Editing a minibinder against actin-related protein 2/3 complex subunit 5

The target was actin-related protein 2/3 complex subunit 5 from Saccharomycetales.

Target sequence: MSQIDFRRIDVDQYDPDSFISKEDLTPPCKPVSAAEQQQVATEIRGAISRGEAKAALPIALDFAPYGGDDKVKDAHLKSVIEVLSATKSAEIPSVVKALNKEQQDVLIKYLYKAMGSPQGQSQGVGAILLAWYEKTVDITGQGAVVRYMSDRRTV

Starting binder: SKRGINRLEFLFMYYEGQGDYENALKTAKEWIKLVEKEYPDPNTEESKLEREMSQRMLEKIEEKLANQ

Folding the sequences together gives this model.
């Protein structure tokens, strides 16, 4: 796993492949089912197919399945990556500025998760994530990254 | 600035994930230099953490290159 996970778990352990005490360290979260994520994924794909990818991003970020199992979380990561990939690079600054602070914080979580994932390392996606990260942090400032580092909820 | 450190860290993740260990190495070296600049007192807890993290990633990439 990436070295970012060291920062999030450096008080608990130093093996990046072994995350400790998930239930003990994670705040209680509303359960999220695979069916709920599938419905959101369908809505997101519909928006992308209509050329409305930038409208899909707040929907994807608001859904963030903190209470989902790993399969739900990975499925939603795929949906977020689809939105980021479908958004034109020139639109990134305006899209990020239109997000509220909570949505910007969730976006940062997804950028780090995606870059550390096989999905984010597939052909061309890593460069998309780099562009999103640079333009997002230029807008949010470093405070959003600091909040990401201290937030125990995982996407 | 600390903003630059996080950008180098994110770029390192990219190169490492691509298996581009030569560019990951270059990025890790730049990262270490920036940590030393931004945390010049080596004895603060933040400095120790940042130096340890960046040095660990450099060693990881050097090991991967030695094993190619």
């Amino acid at each position: 796993m990436s070295q970012i996970d060291f920062r999030r778990i450096d008080v608990d352990q130093y093996d990046p492949d072994s995350f400790i005490s998930k239930e003990d360290l994670t705040p209680p979260c509303k359960p999220v089912s695979a069916a709920e994520q599938q419905q959101v994924a369908t809505e997101i794909r519909g928006a992308i197919s209509r050329g409305e990818a930038k409208a899909a991003l707040p929907i994807a970020l608001d859904f963030a399945p903190y209470g989902g199992d790993d399969k739900v979380k990975d499925a939603h990561l795929k949906s977020v990556i689809e939105v980021l990939s479908a958004t034109k690079s020139a639109e990134i600054p305006s899209v990020v500025k239109a997000l509220n602070k909570e949505q910007q914080d969730v976006l940062i979580k997804y950028l780090y998760k995606a870059m550390g994932s096989p999905q984010g390392q597939s052909q061309g996606v890593g460069a998309i994530l780099l562009a999103w990260y640079e333009k997002t942090v230029d807008i949010t400032g470093q405070g959003a990254v600091v909040r990401y580092m201290s937030d125990r909820r995982t996407v | 600035s600390k903003r630059g450190i996080n950008r180098l860290e994110f770029l390192f993740m990219y190169y490492e994930g691509q298996g581009d260990y030569e560019n990951a190495l270059k990025t890790a070296k730049e990262w270490i230099k920036l940590v030393e600049k931004e945390y010049p007192d080596p004895n603060t807890e933040e400095s120790k953490l940042e130096r340890e993290m960046s040095q660990r990633m450099l060693e990881k990439i050097e090991e991967k290159l030695a094993n190619q």

All structures and outcomes here were computed, and none was measured in the lab.

1. Honestly, the L49M mutant looked like an improvement in predicted binding over the starting design. L49, in the binder's third helix, had only grazed target D10, and the more flexible methionine made no consistent contact with the target at all. The contacts therefore didn't explain the gain. L49M was kept, and this design became the reference.

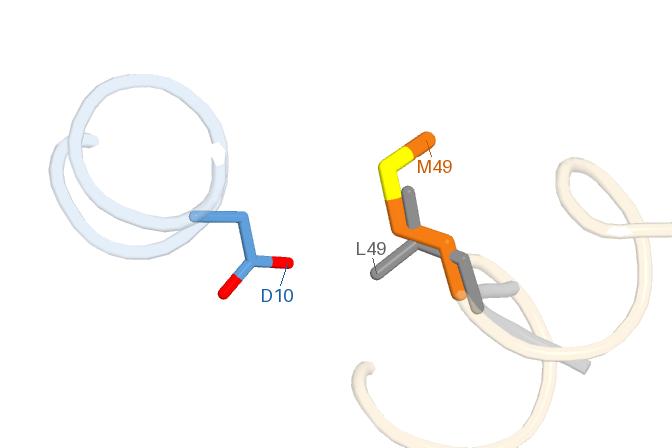
L49M beside target D10, with the old side chain in gray, the new one in orange and target residues in blue. Throughout, dashed lines are the polar contacts of just the one model drawn; the discussion ignores those that don't recur across predictions.

2. Scoring I5E suggested poorer binding than the reference. I5, in the binder's first helix, had just brushed target R7, whereas the glutamate formed a salt bridge with it. Elsewhere, binder M53 lost its packing against target F6. Binder E9 and E50 already paired with that arginine, so a third acid may have added too little to offset the lost hydrophobic contact. The edit was dropped.

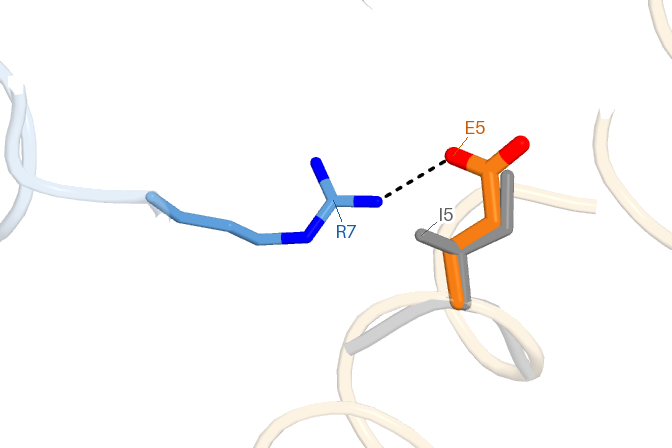
I5E and target R7.

3. In silico, the E50Q variant's affinity fell far below that of the reference. E50 had formed a salt bridge from the third helix to target R7, and the glutamine held no stable contact with the target. Since the two side chains are nearly the same size and shape, the negative charge was probably what mattered. E50 stayed.

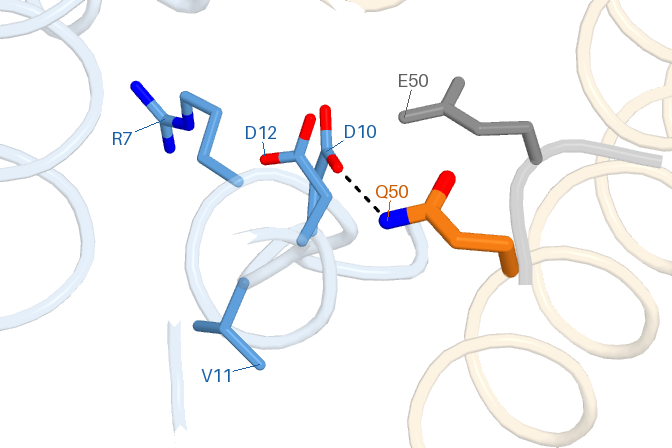
E50Q with target R7, D10, V11 and D12.

4. The K60R mutant looked like a setback for predicted binding. K60, further along the third helix, had made only a glancing contact with target Q3, while the arginine packed against it. The edit preserved the positive charge and increased contact, so the contacts offered no clear reason for the decline. The reference kept its lysine.

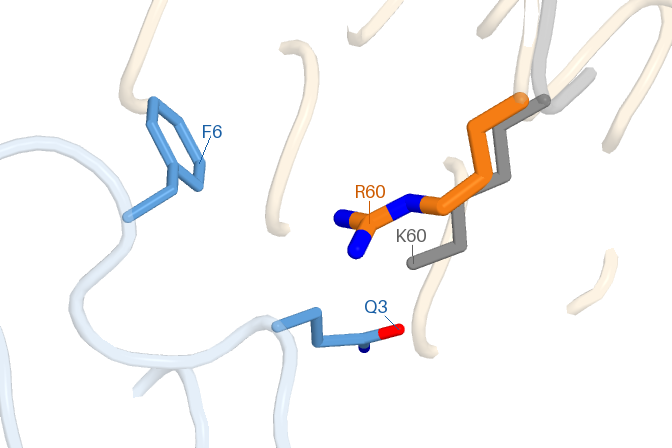
K60R near target Q3 and F6.

5. Scoring L11I pointed to weaker binding. L11, in the first helix, had packed against target L130, but the isoleucine hardly reached it, and binder Y14 lost its own packing on L130 too. Isoleucine is about as hydrophobic as leucine but branches closer to the backbone, which likely made it a poorer shape for this nonpolar patch. L11 was retained.

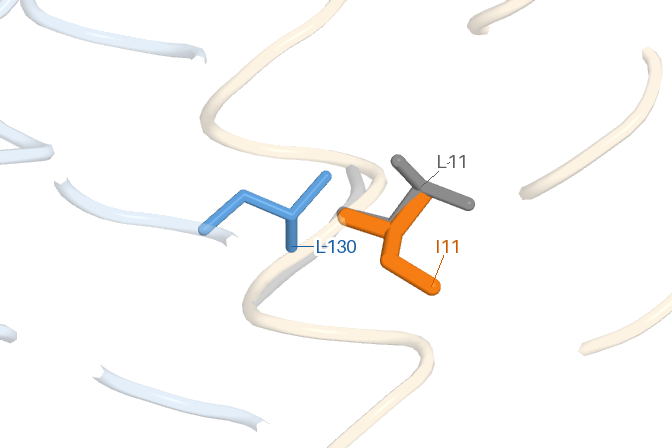
L11I and target L130.

6. In silico, the N6H variant's affinity improved over the reference. N6, in the first helix, had sat loosely among target R7, Y112, Y133, Q142, V145 and M149. The histidine packed against Q142, V145 and M149, and its backbone hydrogen-bonded to Y133. A flat ring that is still polar plausibly filled this partly hydrophobic site better than the small amide had. N6H joined L49M in the new reference.

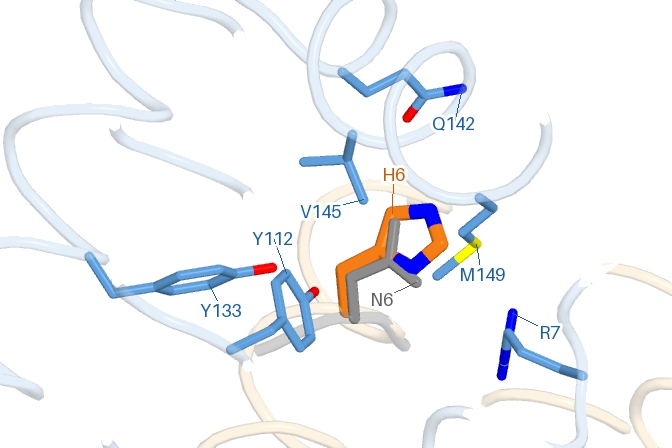
N6H among target R7, Y112, Y133, Q142, V145 and M149.

7. K60R, tried again on the updated reference, looked like a step backward in predicted affinity. This time the arginine only skimmed target Q3, just as the lysine did. The contacts again left the loss unexplained, but the same result on two backgrounds argued against treating these basic residues as interchangeable here. K60 stayed.

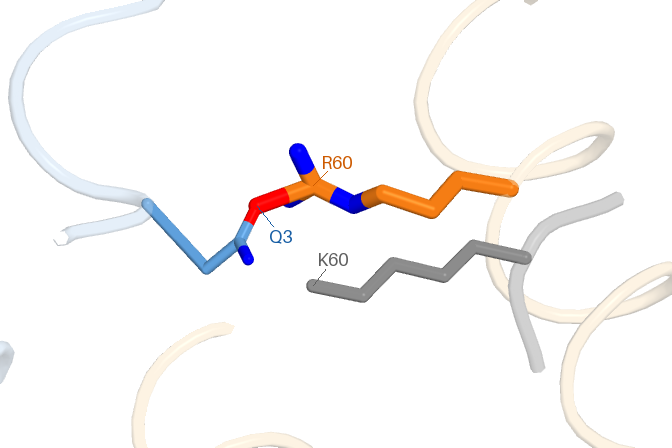
K60R beside target Q3.

8. Scoring K2R suggested essentially unchanged binding. At the start of the binder's first helix, lysine and arginine each made only marginal contact with target Q142. That fit a peripheral position where neither long, positive side chain had much to do. The reference was left as it was.

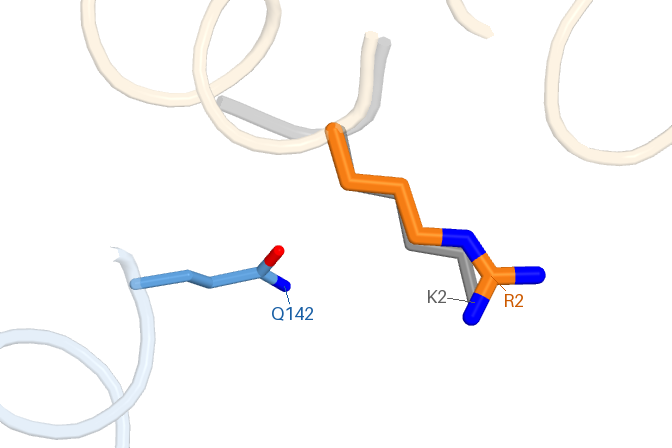
K2R and target Q142.

9. The H6R variant's computed affinity dropped steeply relative to the reference. The arginine still packed on target V145 and M149, but it lost the histidine's packing on Q142, and its backbone hydrogen bond went to Y112 instead of Y133. It also lay against target R7, bringing two positive charges together. Elsewhere, the backbone hydrogen bonds from binder R3 to target Q142 and from binder Q18 to target Q121 disappeared, as did binder M13's packing on target Y112. Repulsion and extra length probably combined to unsettle the whole helix. H6 was kept.

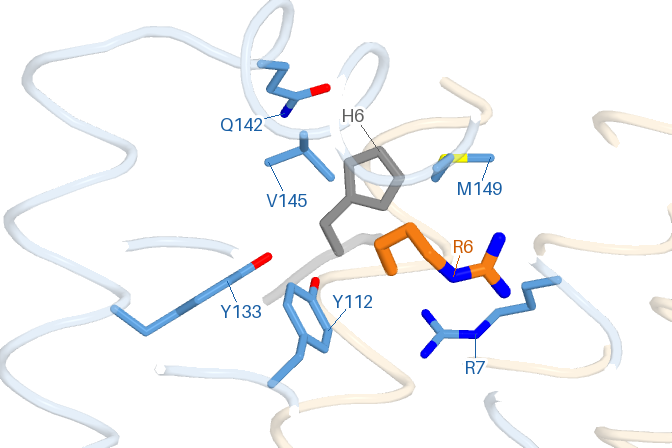
H6R with target R7, Y112, Y133, Q142, V145 and M149.

10. Honestly, the Q18R mutant looked like a big loss in predicted binding. Q18, toward the far end of the first helix, had made three kinds of hydrogen bond with target Q121: backbone to side chain, side chain to backbone, and side chain to side chain. The arginine had no lasting target contact, and a salt bridge gained between binder R3 and target D138 did not compensate. Glutamine's amide can both donate and accept hydrogen bonds, while arginine's longer side chain only donates, which likely spoiled the match. The edit was discarded.

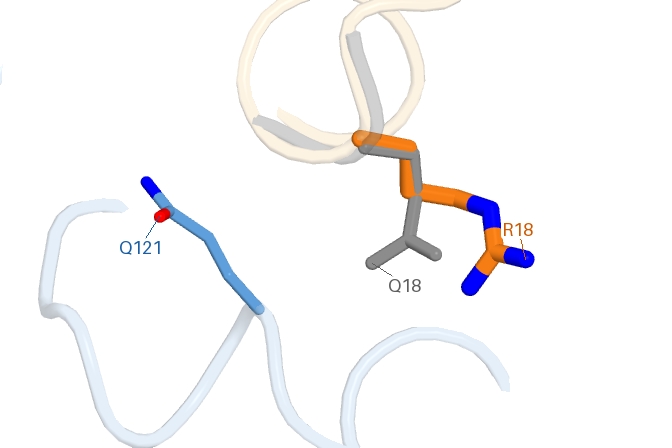
Q18R and target Q121.

11. Scoring E16V suggested a loss of affinity. E16, in the first helix, had lightly touched target Q3. The valine packed on target I4 instead, while binder R3 lost its backbone hydrogen bond to target Q142. The new hydrophobic contact looked reasonable on its own, but valine is a poor helix former and may have disturbed how this helix sat. E16 remained.

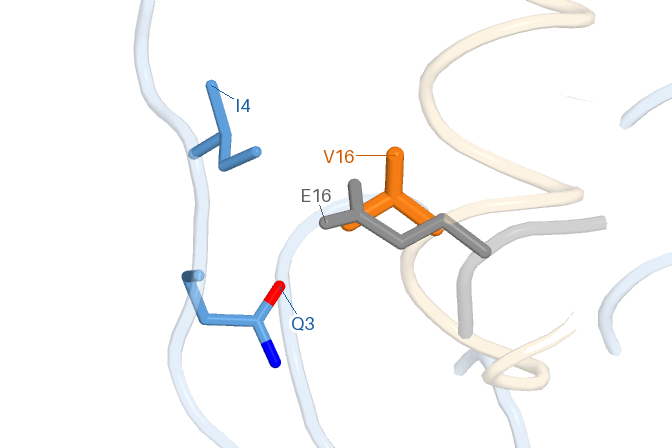
E16V near target Q3 and I4.

12. In silico, the H6M variant's affinity declined sharply from the reference. The variant could not be placed on the target with confidence, so there were no dependable new contacts to compare with histidine's packing on target Q142, V145 and M149 or its backbone bond to Y133. With asparagine, arginine and methionine all faring worse than histidine, the site seemed to prefer a compact polar ring to either a small amide or a long, flexible chain. H6 stayed.

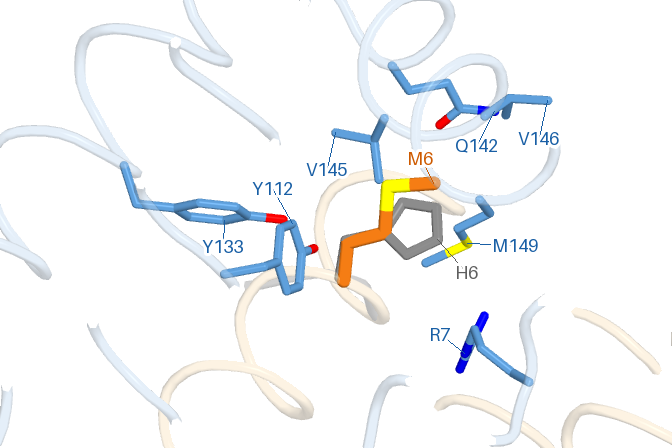
H6M laid onto the earlier design's pose, with target R7, Y112, Y133, Q142, V145, V146 and M149.

13. The F10M mutant looked much worse for predicted binding. F10, in the middle of the first helix, had packed into a hydrophobic site formed by target L111, Y112, M115, L130 and Y133. With methionine there, the predicted binding pose became unreliable. Methionine is also nonpolar, so the likely problem was losing the broad, rigid ring that could meet all those side chains at once. F10 was retained.

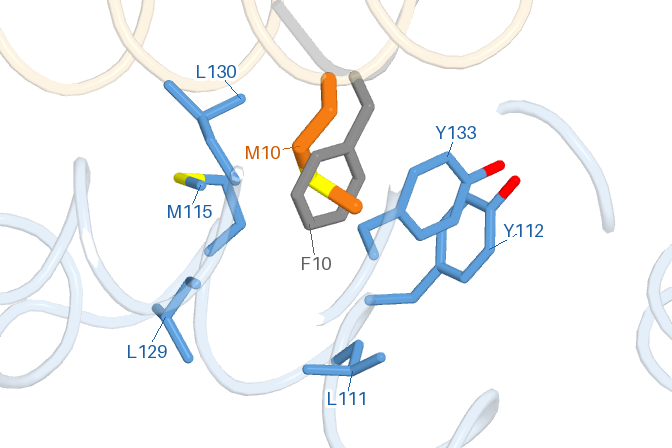
F10M with target L111, Y112, M115, L129, L130 and Y133.

14. Scoring R3I suggested better binding to the target. In the reference, R3 near the start of the first helix had hydrogen-bonded to target Q142 through its backbone, without the salt bridge to target D138 seen in the starting design. The isoleucine traded that hydrogen bond for packing against Q142. A compact nonpolar side chain may have used this spot better than a mobile arginine that paired only in some designs. R3I was carried forward with L49M and N6H as the reference.

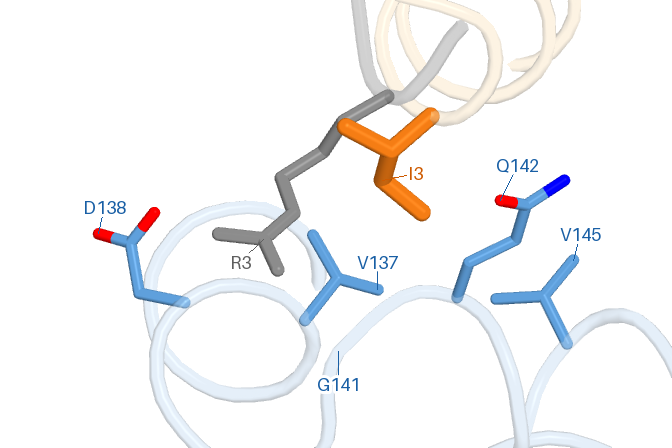
R3I with target V137, D138, G141, Q142 and V145.

15. The F10H variant's modelled affinity ended up far below the reference. F10 had been packing against target L111, Y112, M115, L129, L130 and Y133, and the histidine variant yielded no trustworthy pose. Histidine keeps a ring, but a smaller and more polar one that is costly to bury. Together with F10M, this implied that the site needed both aromatic bulk and hydrophobicity. The phenylalanine stayed.

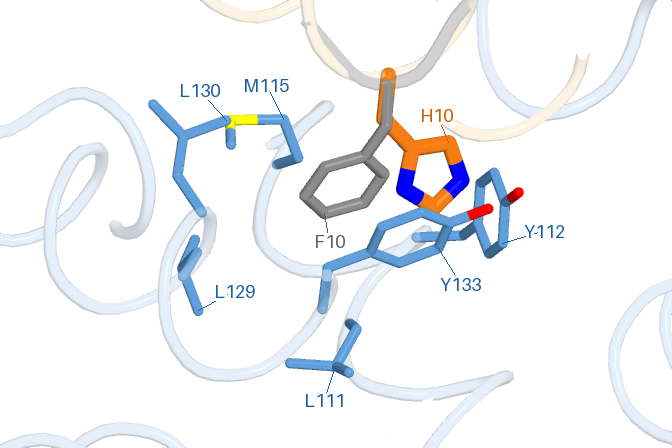
F10H laid onto the earlier design's pose, with target L111, Y112, M115, L129, L130 and Y133.

16. Honestly, the G17Q mutant looked like a step backward in predicted binding. G17, in the first helix, had scarcely met target Q121. The glutamine packed on target M115 and Q121 and hydrogen-bonded to the backbones of M115 and G120. However, binder Q18 lost two of its hydrogen bonds to Q121, and binder R7 stopped packing on target V137. The added side chain apparently made its contacts at its neighbor's expense, so glycine may have served by leaving room. The edit was not kept.

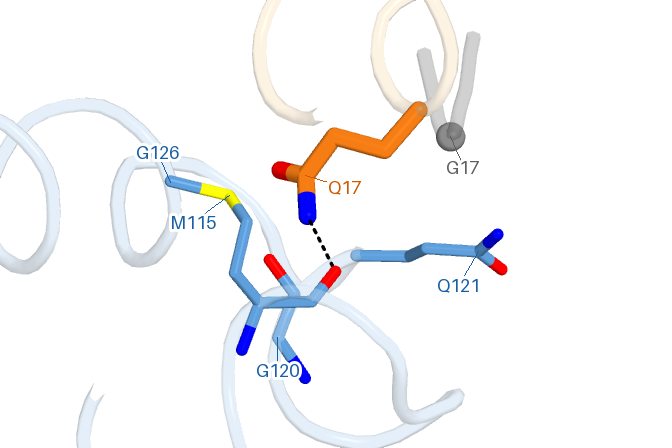
G17Q with target M115, G120, Q121 and G126.

The best design overall was the one from step 14, carrying R3I, N6H and L49M. Its predicted binding was far better than that of the starting design, and its interface was modelled with confidence.

Final binder: SKIGIHRLEFLFMYYEGQGDYENALKTAKEWIKLVEKEYPDPNTEESKMEREMSQRMLEKIEEKLANQ

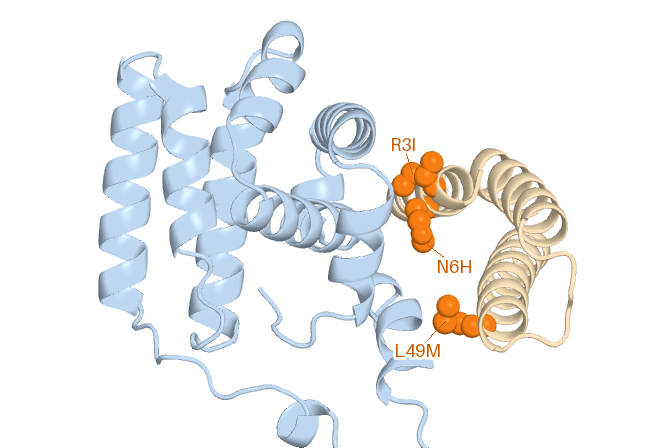
The whole final complex, with the target in pale blue, the binder in pale orange and the side chains that differ from the start as orange spheres.

For this target, the predictions favored a hydrophobic core on the binder's first helix. Position 10 did best with phenylalanine, set among target L111, Y112, M115, L129, L130 and Y133, and position 11 preferred leucine to isoleucine against target L130. Binder M13 extended that surface to target I4, Y112 and M115, and binder Y14 to target M115, G126 and L130, though neither was edited. Toward the start of the helix, the favored residues were histidine at 6, by target Y133 and V145, and isoleucine at 3, against target Q142.

Around that core, the models favored specific polar partners: glutamine at binder position 18 for target Q121, with glycine beside it at 17, and glutamate at 50 for target R7. The unedited binder E9 and R7 made salt bridges to target R7 and D138 respectively, and binder M53 packed on target F6 and R7. Methionine at 49 and lysine at 60 were preferred for reasons the contacts did not reveal.

The predictions argued most strongly against a smaller or more polar residue at binder position 10, a long flexible or positive one at 6, neutralizing E50, and disrupting Q18's hydrogen bonds. They also warned against judging an edit by its own new contacts, since I5E, E16V and G17Q each gained some, lost others elsewhere and lowered predicted affinity.